# Design review of a minibinder against a cyclic nucleotide-binding domain protein

The target is a cyclic nucleotide-binding domain-containing protein from a Desulfobacteraceae bacterium.

Target sequence: MTDTGFINDNQETIQYLKKIPAFECFNERDLETFMKFSEVRTYKENEIIIEENSLDDRVFYLITGKAKVIKNGRELIILRRTGDVFGEIGVVTGIARSASVYATGPTTCLIVRTSQIDNLNEENRLTFKYVLYRGFAEILANRLKRTTEELMEAKAEISNREE

Starting binder sequence: MKEKSKVDKIKERNHIEIASLIFIIDKLAEAIKDSGSSDEDDELIKKLKKLKDALAEAQKNGDDKKMLKTVEELLEILQ

The predicted pose of the binder on its target:
Amino acid sequence: MTDTGFINDNQETIQYLKKIPAFECFNERDLETFMKFSEVRTYKENEIIIEENSLDDRVFYLITGKAKVIKNGRELIILRRTGDVFGEIGVVTGIARSASVYATGPTTCLIVRTSQIDNLNEENRLTFKYVLYRGFAEILANRLKRTTEELMEAKAEISNREE
Amino acid sequence: MKEKSKVDKIKERNHIEIASLIFIIDKLAEAIKDSGSSDEDDELIKKLKKLKDALAEAQKNGDDKKMLKTVEELLEILQ
Repeated sequence: MTDTGFINDNQETIQYLKKIPAFECFNERDLETFMKFSEVRTYKENEIIIEENSLDDRVFYLITGKAKVIKNGRELIILRRTGDVFGEIGVVTGIARSASVYATGPTTCLIVRTSQIDNLNEENRLTFKYVLYRGFAEILANRLKRTTEELMEAKAEISNREE
Repeated sequence: MKEKSKVDKIKERNHIEIASLIFIIDKLAEAIKDSGSSDEDDELIKKLKKLKDALAEAQKNGDDKKMLKTVEELLEILQ
């Protein structure tokens, strides 16, 4: 018996998922299949979501709340945007997690176990991989855009002070 | 002094994000090719590979303006 997690019991989450670009091209049958690899989980403040050096086939999408990325005791990034993704590189590479992720307050994530996609027939597997990777690329590109803008602003602030 | 340290922290994030995006673009191009190939798909794959190379070059040269322009172009073809 397949446990589809919390998504089948939460129609608001399903409607949210249909609005995320990565999922909006799924027809209803594909969405039902995708939900079988997915669950929605809520984390308490300071609860660990990803442990550094673990092997993990899960990718996480932030629904509500915030998460912080910690490597070697140092905070690198705070993830706070609905639809933000994390854990995507470990899934794509198969390499152990390079950082830990903690909830900074009450946080809800959509979790997708991507190894189960490899068990689909070829057509569905290719479709789901395309949809996921396109979504990853879009999310990462937006993140890079914001960081690059932030970098340019920080450099400009230094230049203005030196005048 | 603080702004220089702030810049270094942002550069570190930027570096990681660029490497991640380059890798995902390669995987996306593979997925498009594996899903079957049309003339439109082939052109998309070529654009993706060009943009990947542009990201790497902008990173190598420390060219923030080129980086931003390249990312904006990538977002247009992904949307």

All structures and binding outcomes here are computed predictions, not measurements.

Round 1. The starting binder, serving as the template, receives K11W + E17T. Its K11 touches target L151 near K155, while E17 lies against target R143, L144 and T147 and hydrogen-bonds to T147. For binding, the pair is predicted to be neutral, and the template stays. W11 keeps target L151, and T17 trades T147 for L140. Binder N14 picks up a hydrogen bond to T147, which may compensate.

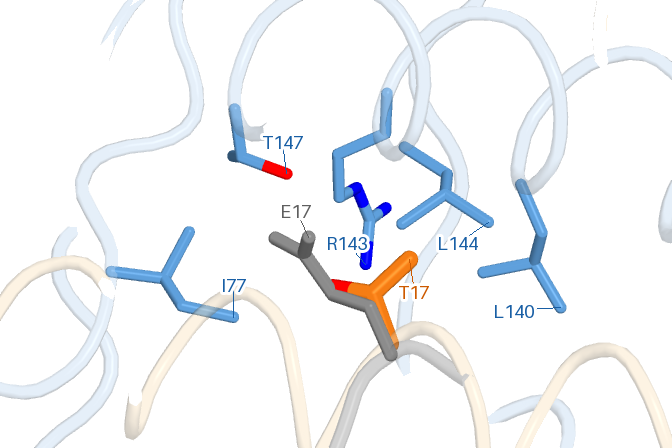
E17T near target L140, R143, L144 and T147, with the old side chain gray, the new one orange and target residues blue. Each close-up shows one of several predicted models, with close polar atoms joined by dashes; the text counts only contacts that most of the models share.

Round 2. E17I + S20V replaces the same glutamate and a serine that touches target I89. Predicted affinity decreases relative to the template. I17 loses target T147, and V20 adds L140. Binder N14 again bonds to T147 but gives up its bond to target T148. Removing two neighboring polar groups may cost more than the added packing returns.

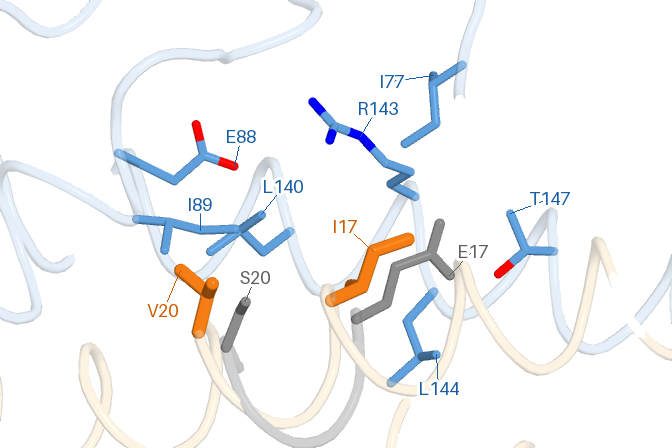
E17I + S20V with target I89, L140, R143, L144 and T147.

Round 3. L21Q + L28E changes leucines resting on target A137, L140 and A141, and on Y130, Y133 and R134, respectively. The variant is predicted to bind worse. Q21 hydrogen-bonds to the target backbone, while E28 retains only R134. Polar groups probably suit these largely nonpolar patches less well than leucine does.

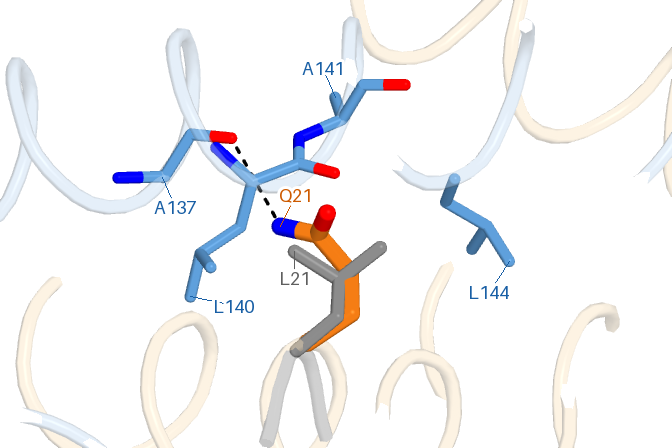
L21Q with target A137, L140, A141 and L144.

Round 4. In E3D + L78N, the binder's loop residue E3 has no steady partner, while L78 touches target A137 and E138 and bonds through its backbone to R134. The variant is expected to attach about as firmly as the template and is not kept. D3 forms a salt bridge with target R161 but sits near the like-charged E157. N78 exchanges packing for another hydrogen bond to target R134, so gains and losses may cancel.

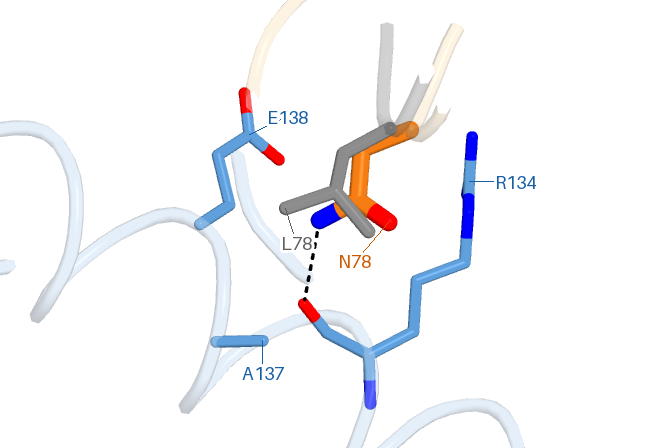
L78N with target R134, A137 and E138.

Round 5. F23W + K27R alters two residues on the binder's first helix that share target V92, with F23 also touching T93 and K27 touching Y133. In the prediction, the pair renders the binder less sticky. W23 keeps only target V92 and R27 only Y133, suggesting that the larger side chains fit this surface poorly.

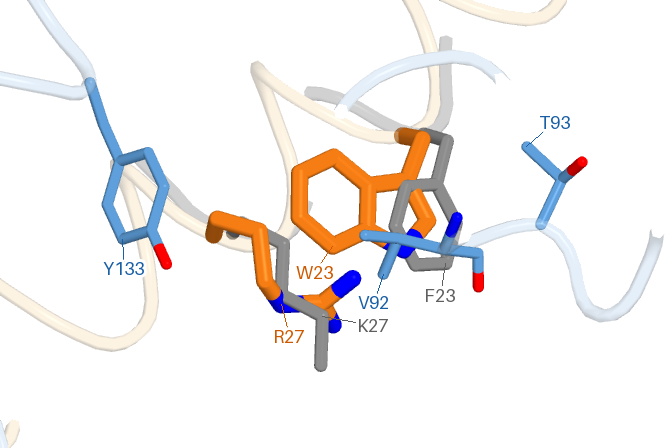
F23W + K27R with target V92, T93 and Y133.

Round 6. E17I + S20T returns to the glutamate bonded to target T147 and the serine beside target I89. With both made, the binder is expected to grip more loosely than the template. Both new residues touch target L140 and lose those original partners. Keeping a hydroxyl at position 20 does not rescue the design, which casts suspicion on I17, though it is never tested alone.

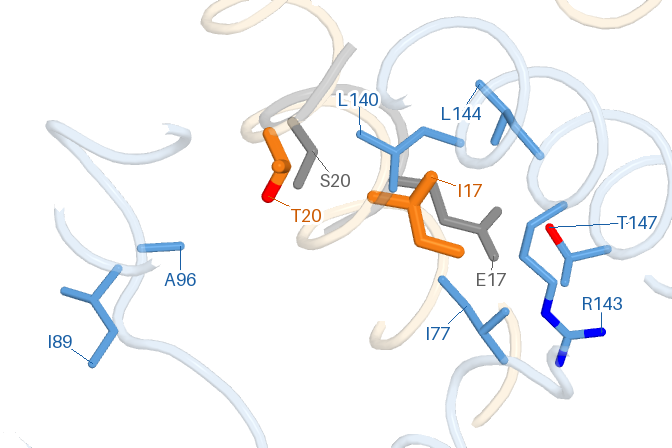
E17I + S20T with target I89, L140, R143, L144 and T147.

Round 7. K4W + M67T replaces a loop lysine with no steady contact and a third-helix methionine touching target T148. The pair is predicted to be beneficial and becomes the template. W4 reaches target I158, and T67 meets both L144 and T148. Extra nonpolar contact at either site could explain the gain, so neither replacement earns the credit alone.

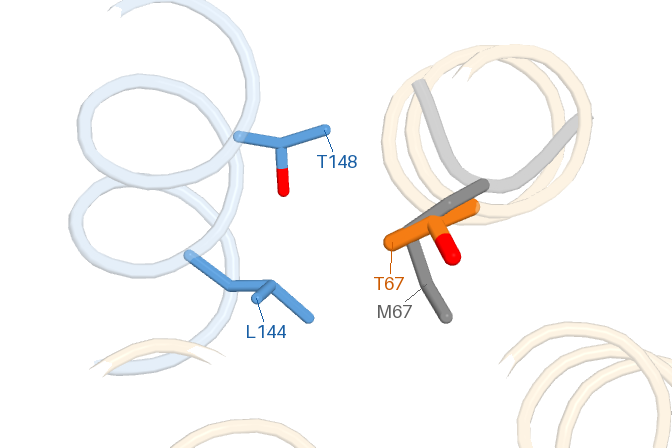
M67T with target L144 and T148.

Round 8. I24V + V71H changes an isoleucine nestled among target I89, V92, F136, A137 and L140, and a valine against target A141, L144 and K145. Computed affinity is maintained, and the template stays. The shorter V24 loses target I89 and V92, while H71 trades L144 for N142. A loss at one site may mask a gain at the other.

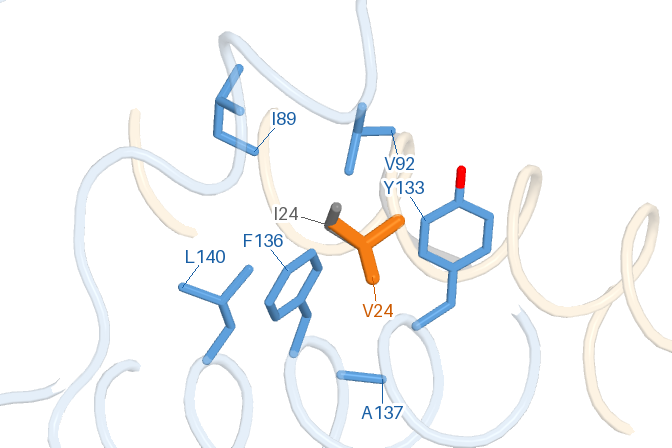
I24V with target I89, V92, F136, A137 and L140.

Round 9. E17Q + D64A removes two binder charges: E17 bonds to target T147, and D64 touches target M152 and forms a salt bridge with K155. The variant is predicted to bind about equally and is set aside. Q17 preserves the glutamate's contacts, hydrogen bond included, and A64 keeps target M152. Neither charge appears essential.

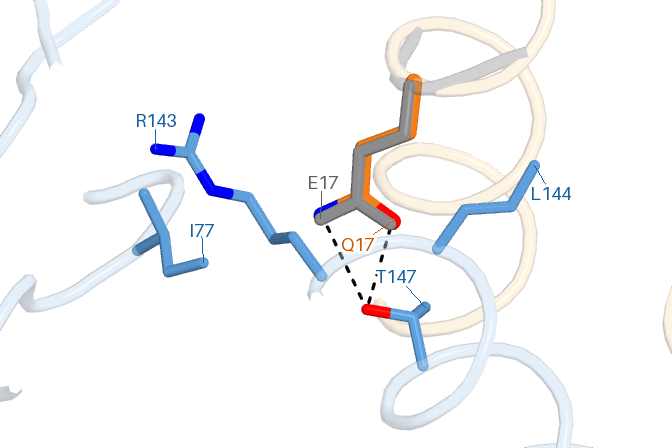
E17Q with target R143, L144 and T147.

Round 10. E17L + L68R replaces the binder's partner for target T147 and a leucine lying along target K145 and E149. Carrying both, the binder is expected to attach far less firmly. L17 loses target T147, R68 leaves its partners for M152, and binder S20 and I24 both lose target I89. Lost polarity at 17 and a positive charge introduced near target K145 may both contribute.

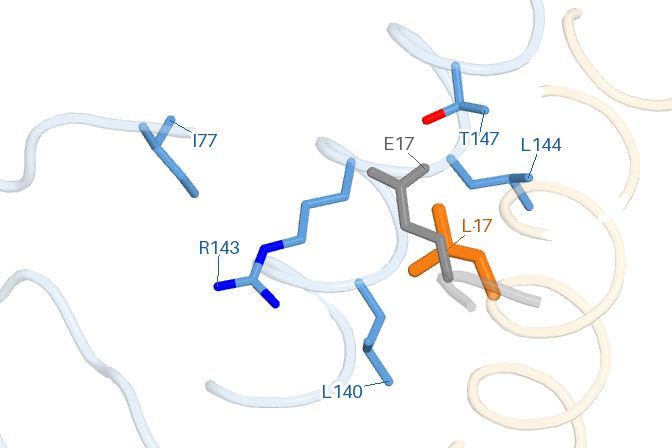
E17L with target R143, L144 and T147.

Round 11. V7S + L74F changes a valine against target A154 and I158 and a leucine that only grazes target A141. As modelled, the binder is no more or less sticky, and the template stays. S7 makes only faint contact, while F74 settles on target A137 and A141. Packing gained on the third helix may offset that lost on the first.

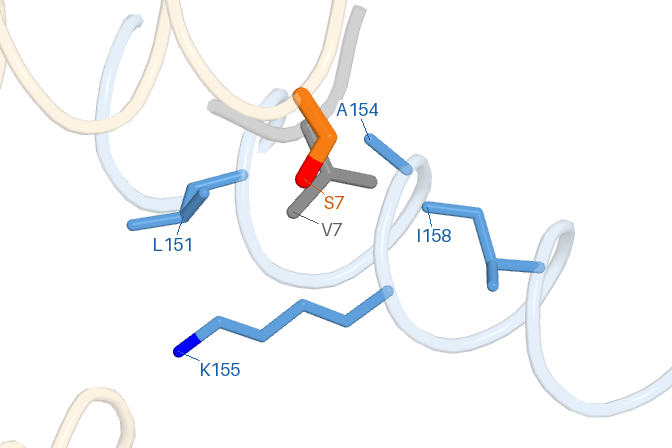
V7S with target L151, A154, K155 and I158.

Round 12. In D64T + E72D, the original D64 contacts target M152 and K155, and E72 rests on target K145 near the like-charged E149. The variant is expected to grip about as tightly as the template and is not kept. T64 touches target T148, L151 and M152, and D72 pairs with K145. One salt bridge is lost and another formed, plausibly an even exchange.

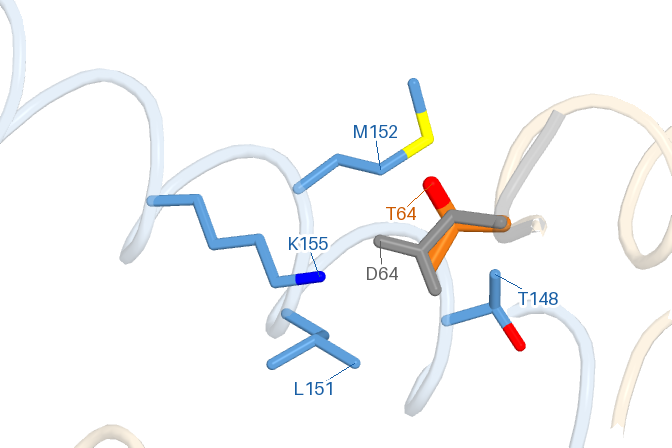
D64T with target T148, L151, M152 and K155.

Round 13. V7P + L28M replaces the valine beside target A154 and I158 and the leucine against target Y130, Y133 and R134. The predicted effect on binding is detrimental. P7 loses target A154, whereas M28 keeps the leucine's partners and adds A137. Since serine is tolerated at 7 in round 11, proline's tendency to distort helices is a likelier cause than lost packing, though M28 may contribute.

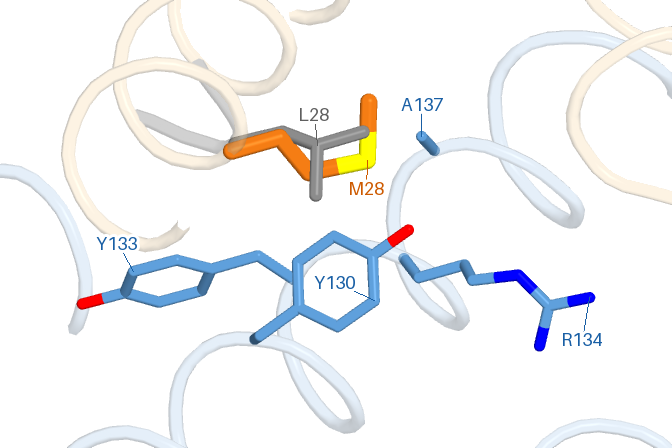
L28M with target Y130, Y133, R134 and A137.

Round 14. I24L + D64Y alters the isoleucine in the target's hydrophobic patch around F136 and the aspartate paired with target K155. Predicted affinity holds level, leaving the template unchanged. L24 keeps the patch except A137, and Y64 lies against target L151, M152 and K155. Leucine seems an adequate match for isoleucine, and packing may substitute for the salt bridge.

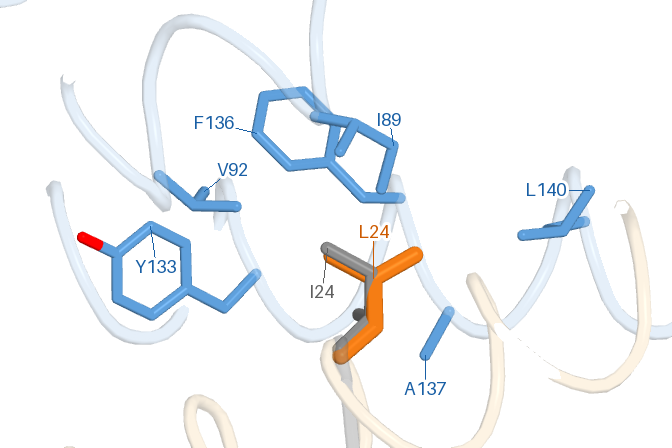
I24L with target I89, V92, F136, A137 and L140.

Round 15. K66F + V71E changes a lysine with no lasting target contact and the valine against target A141, L144 and K145. The variant is predicted to bind about equally and is not adopted. F66 also finds no steady partner. E71 loses target A141 but hydrogen-bonds to T148, suggesting that this position can accommodate a polar group.

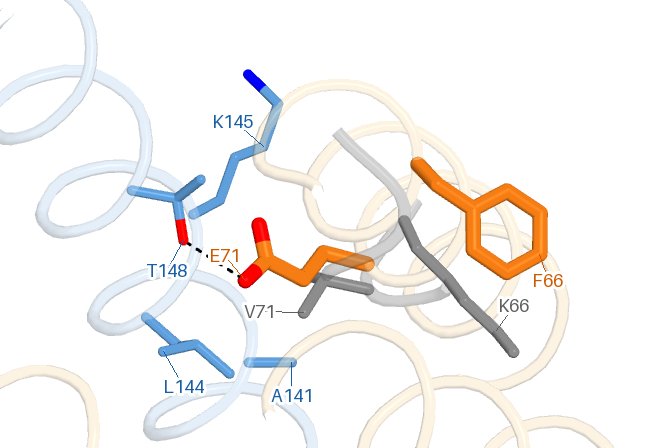
K66F + V71E with target A141, L144, K145 and T148.

Round 16. F23I + V71H replaces the phenylalanine on target V92 and T93 and the valine on target A141, L144 and K145. Carrying both, the binder is expected to attach more firmly, and it becomes the template. I23 shifts to target I89, while H71 meets A141, N142 and K145, as in the neutral round 8. The difference may come from a better fit by I23, or from retaining binder I24 so that a benefit of H71 shows.

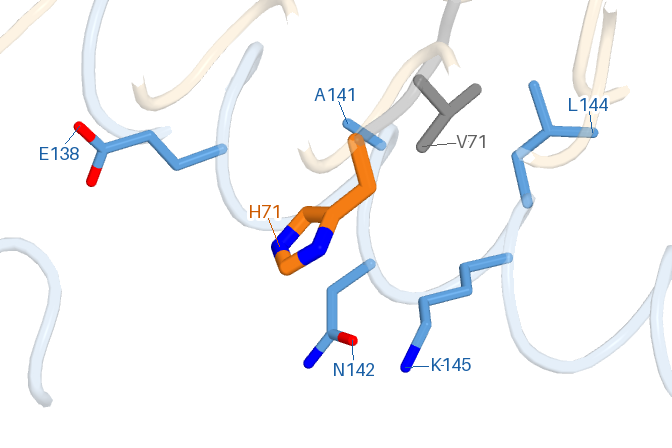
V71H with target A141, N142, L144 and K145.

Round 17. L28R + I32V changes the leucine against target Y130, Y133 and R134 and an isoleucine that also touches Y130. The pair is computed to make the binder less sticky, so the template stays. R28 keeps those partners and hydrogen-bonds to target Y130, which V32 still touches. Repulsion between R28 and the nearby target R134 may outweigh the new bonds.

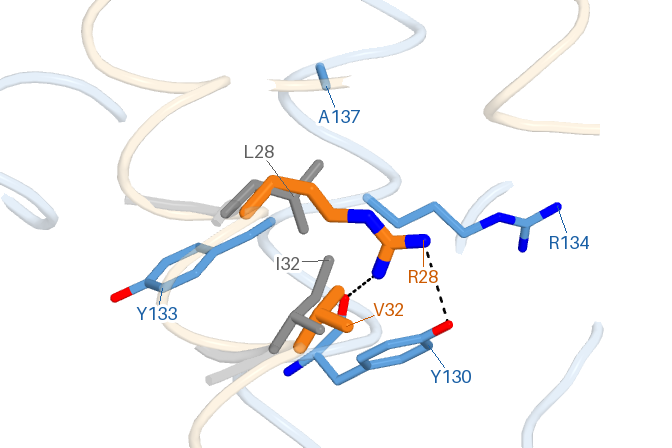
L28R + I32V with target Y130, Y133 and R134.

The best design by predicted binding comes from round 16 and carries K4W + F23I + M67T + V71H. Its interface is modelled with confidence.

Final sequence: MKEWSKVDKIKERNHIEIASLIIIIDKLAEAIKDSGSSDEDDELIKKLKKLKDALAEAQKNGDDKKTLKTHEELLEILQ

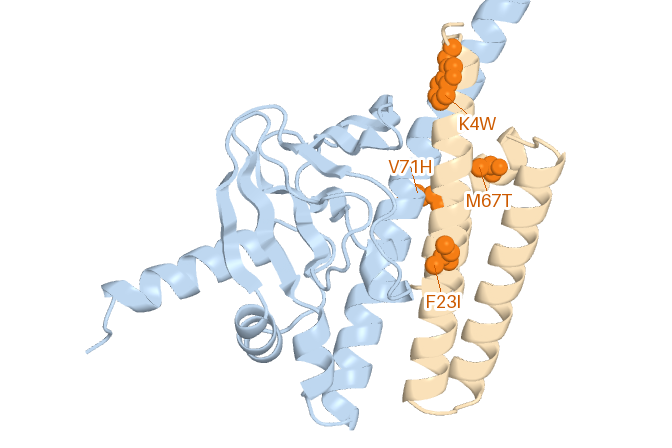
The final complex, with the target pale blue, the binder pale orange and side chains that differ from the start as orange spheres.

The predictions favor a binder whose first and third helices lie along the target's helical stretch from Y130 to I158. On the first helix, they favor aliphatic side chains: L21 against target A137 and A141, isoleucine or leucine at 24 among target I89, V92, F136 and L140, and L28 against target Y130 and Y133. Binder position 17, beside target T147, appears to need polarity, with glutamate, glutamine and threonine all tolerated.

The predicted gains come in pairs, W4 with T67 and I23 with H71. T67 sits on target L144 and T148, I23 on I89, and H71 on A141, N142 and K145. W4's contact with target I158 often disappears without penalty, so it looks like a doubtful anchor. Binder position 64 accepts small, polar and aromatic side chains.

The predictions disfavor binders with isoleucine or leucine at 17, either charge at 28, glutamine at 21, larger residues at 23 and 27 together, proline at 7 or arginine at 68. Each is tested alongside another replacement, so blame at any single position remains an inference.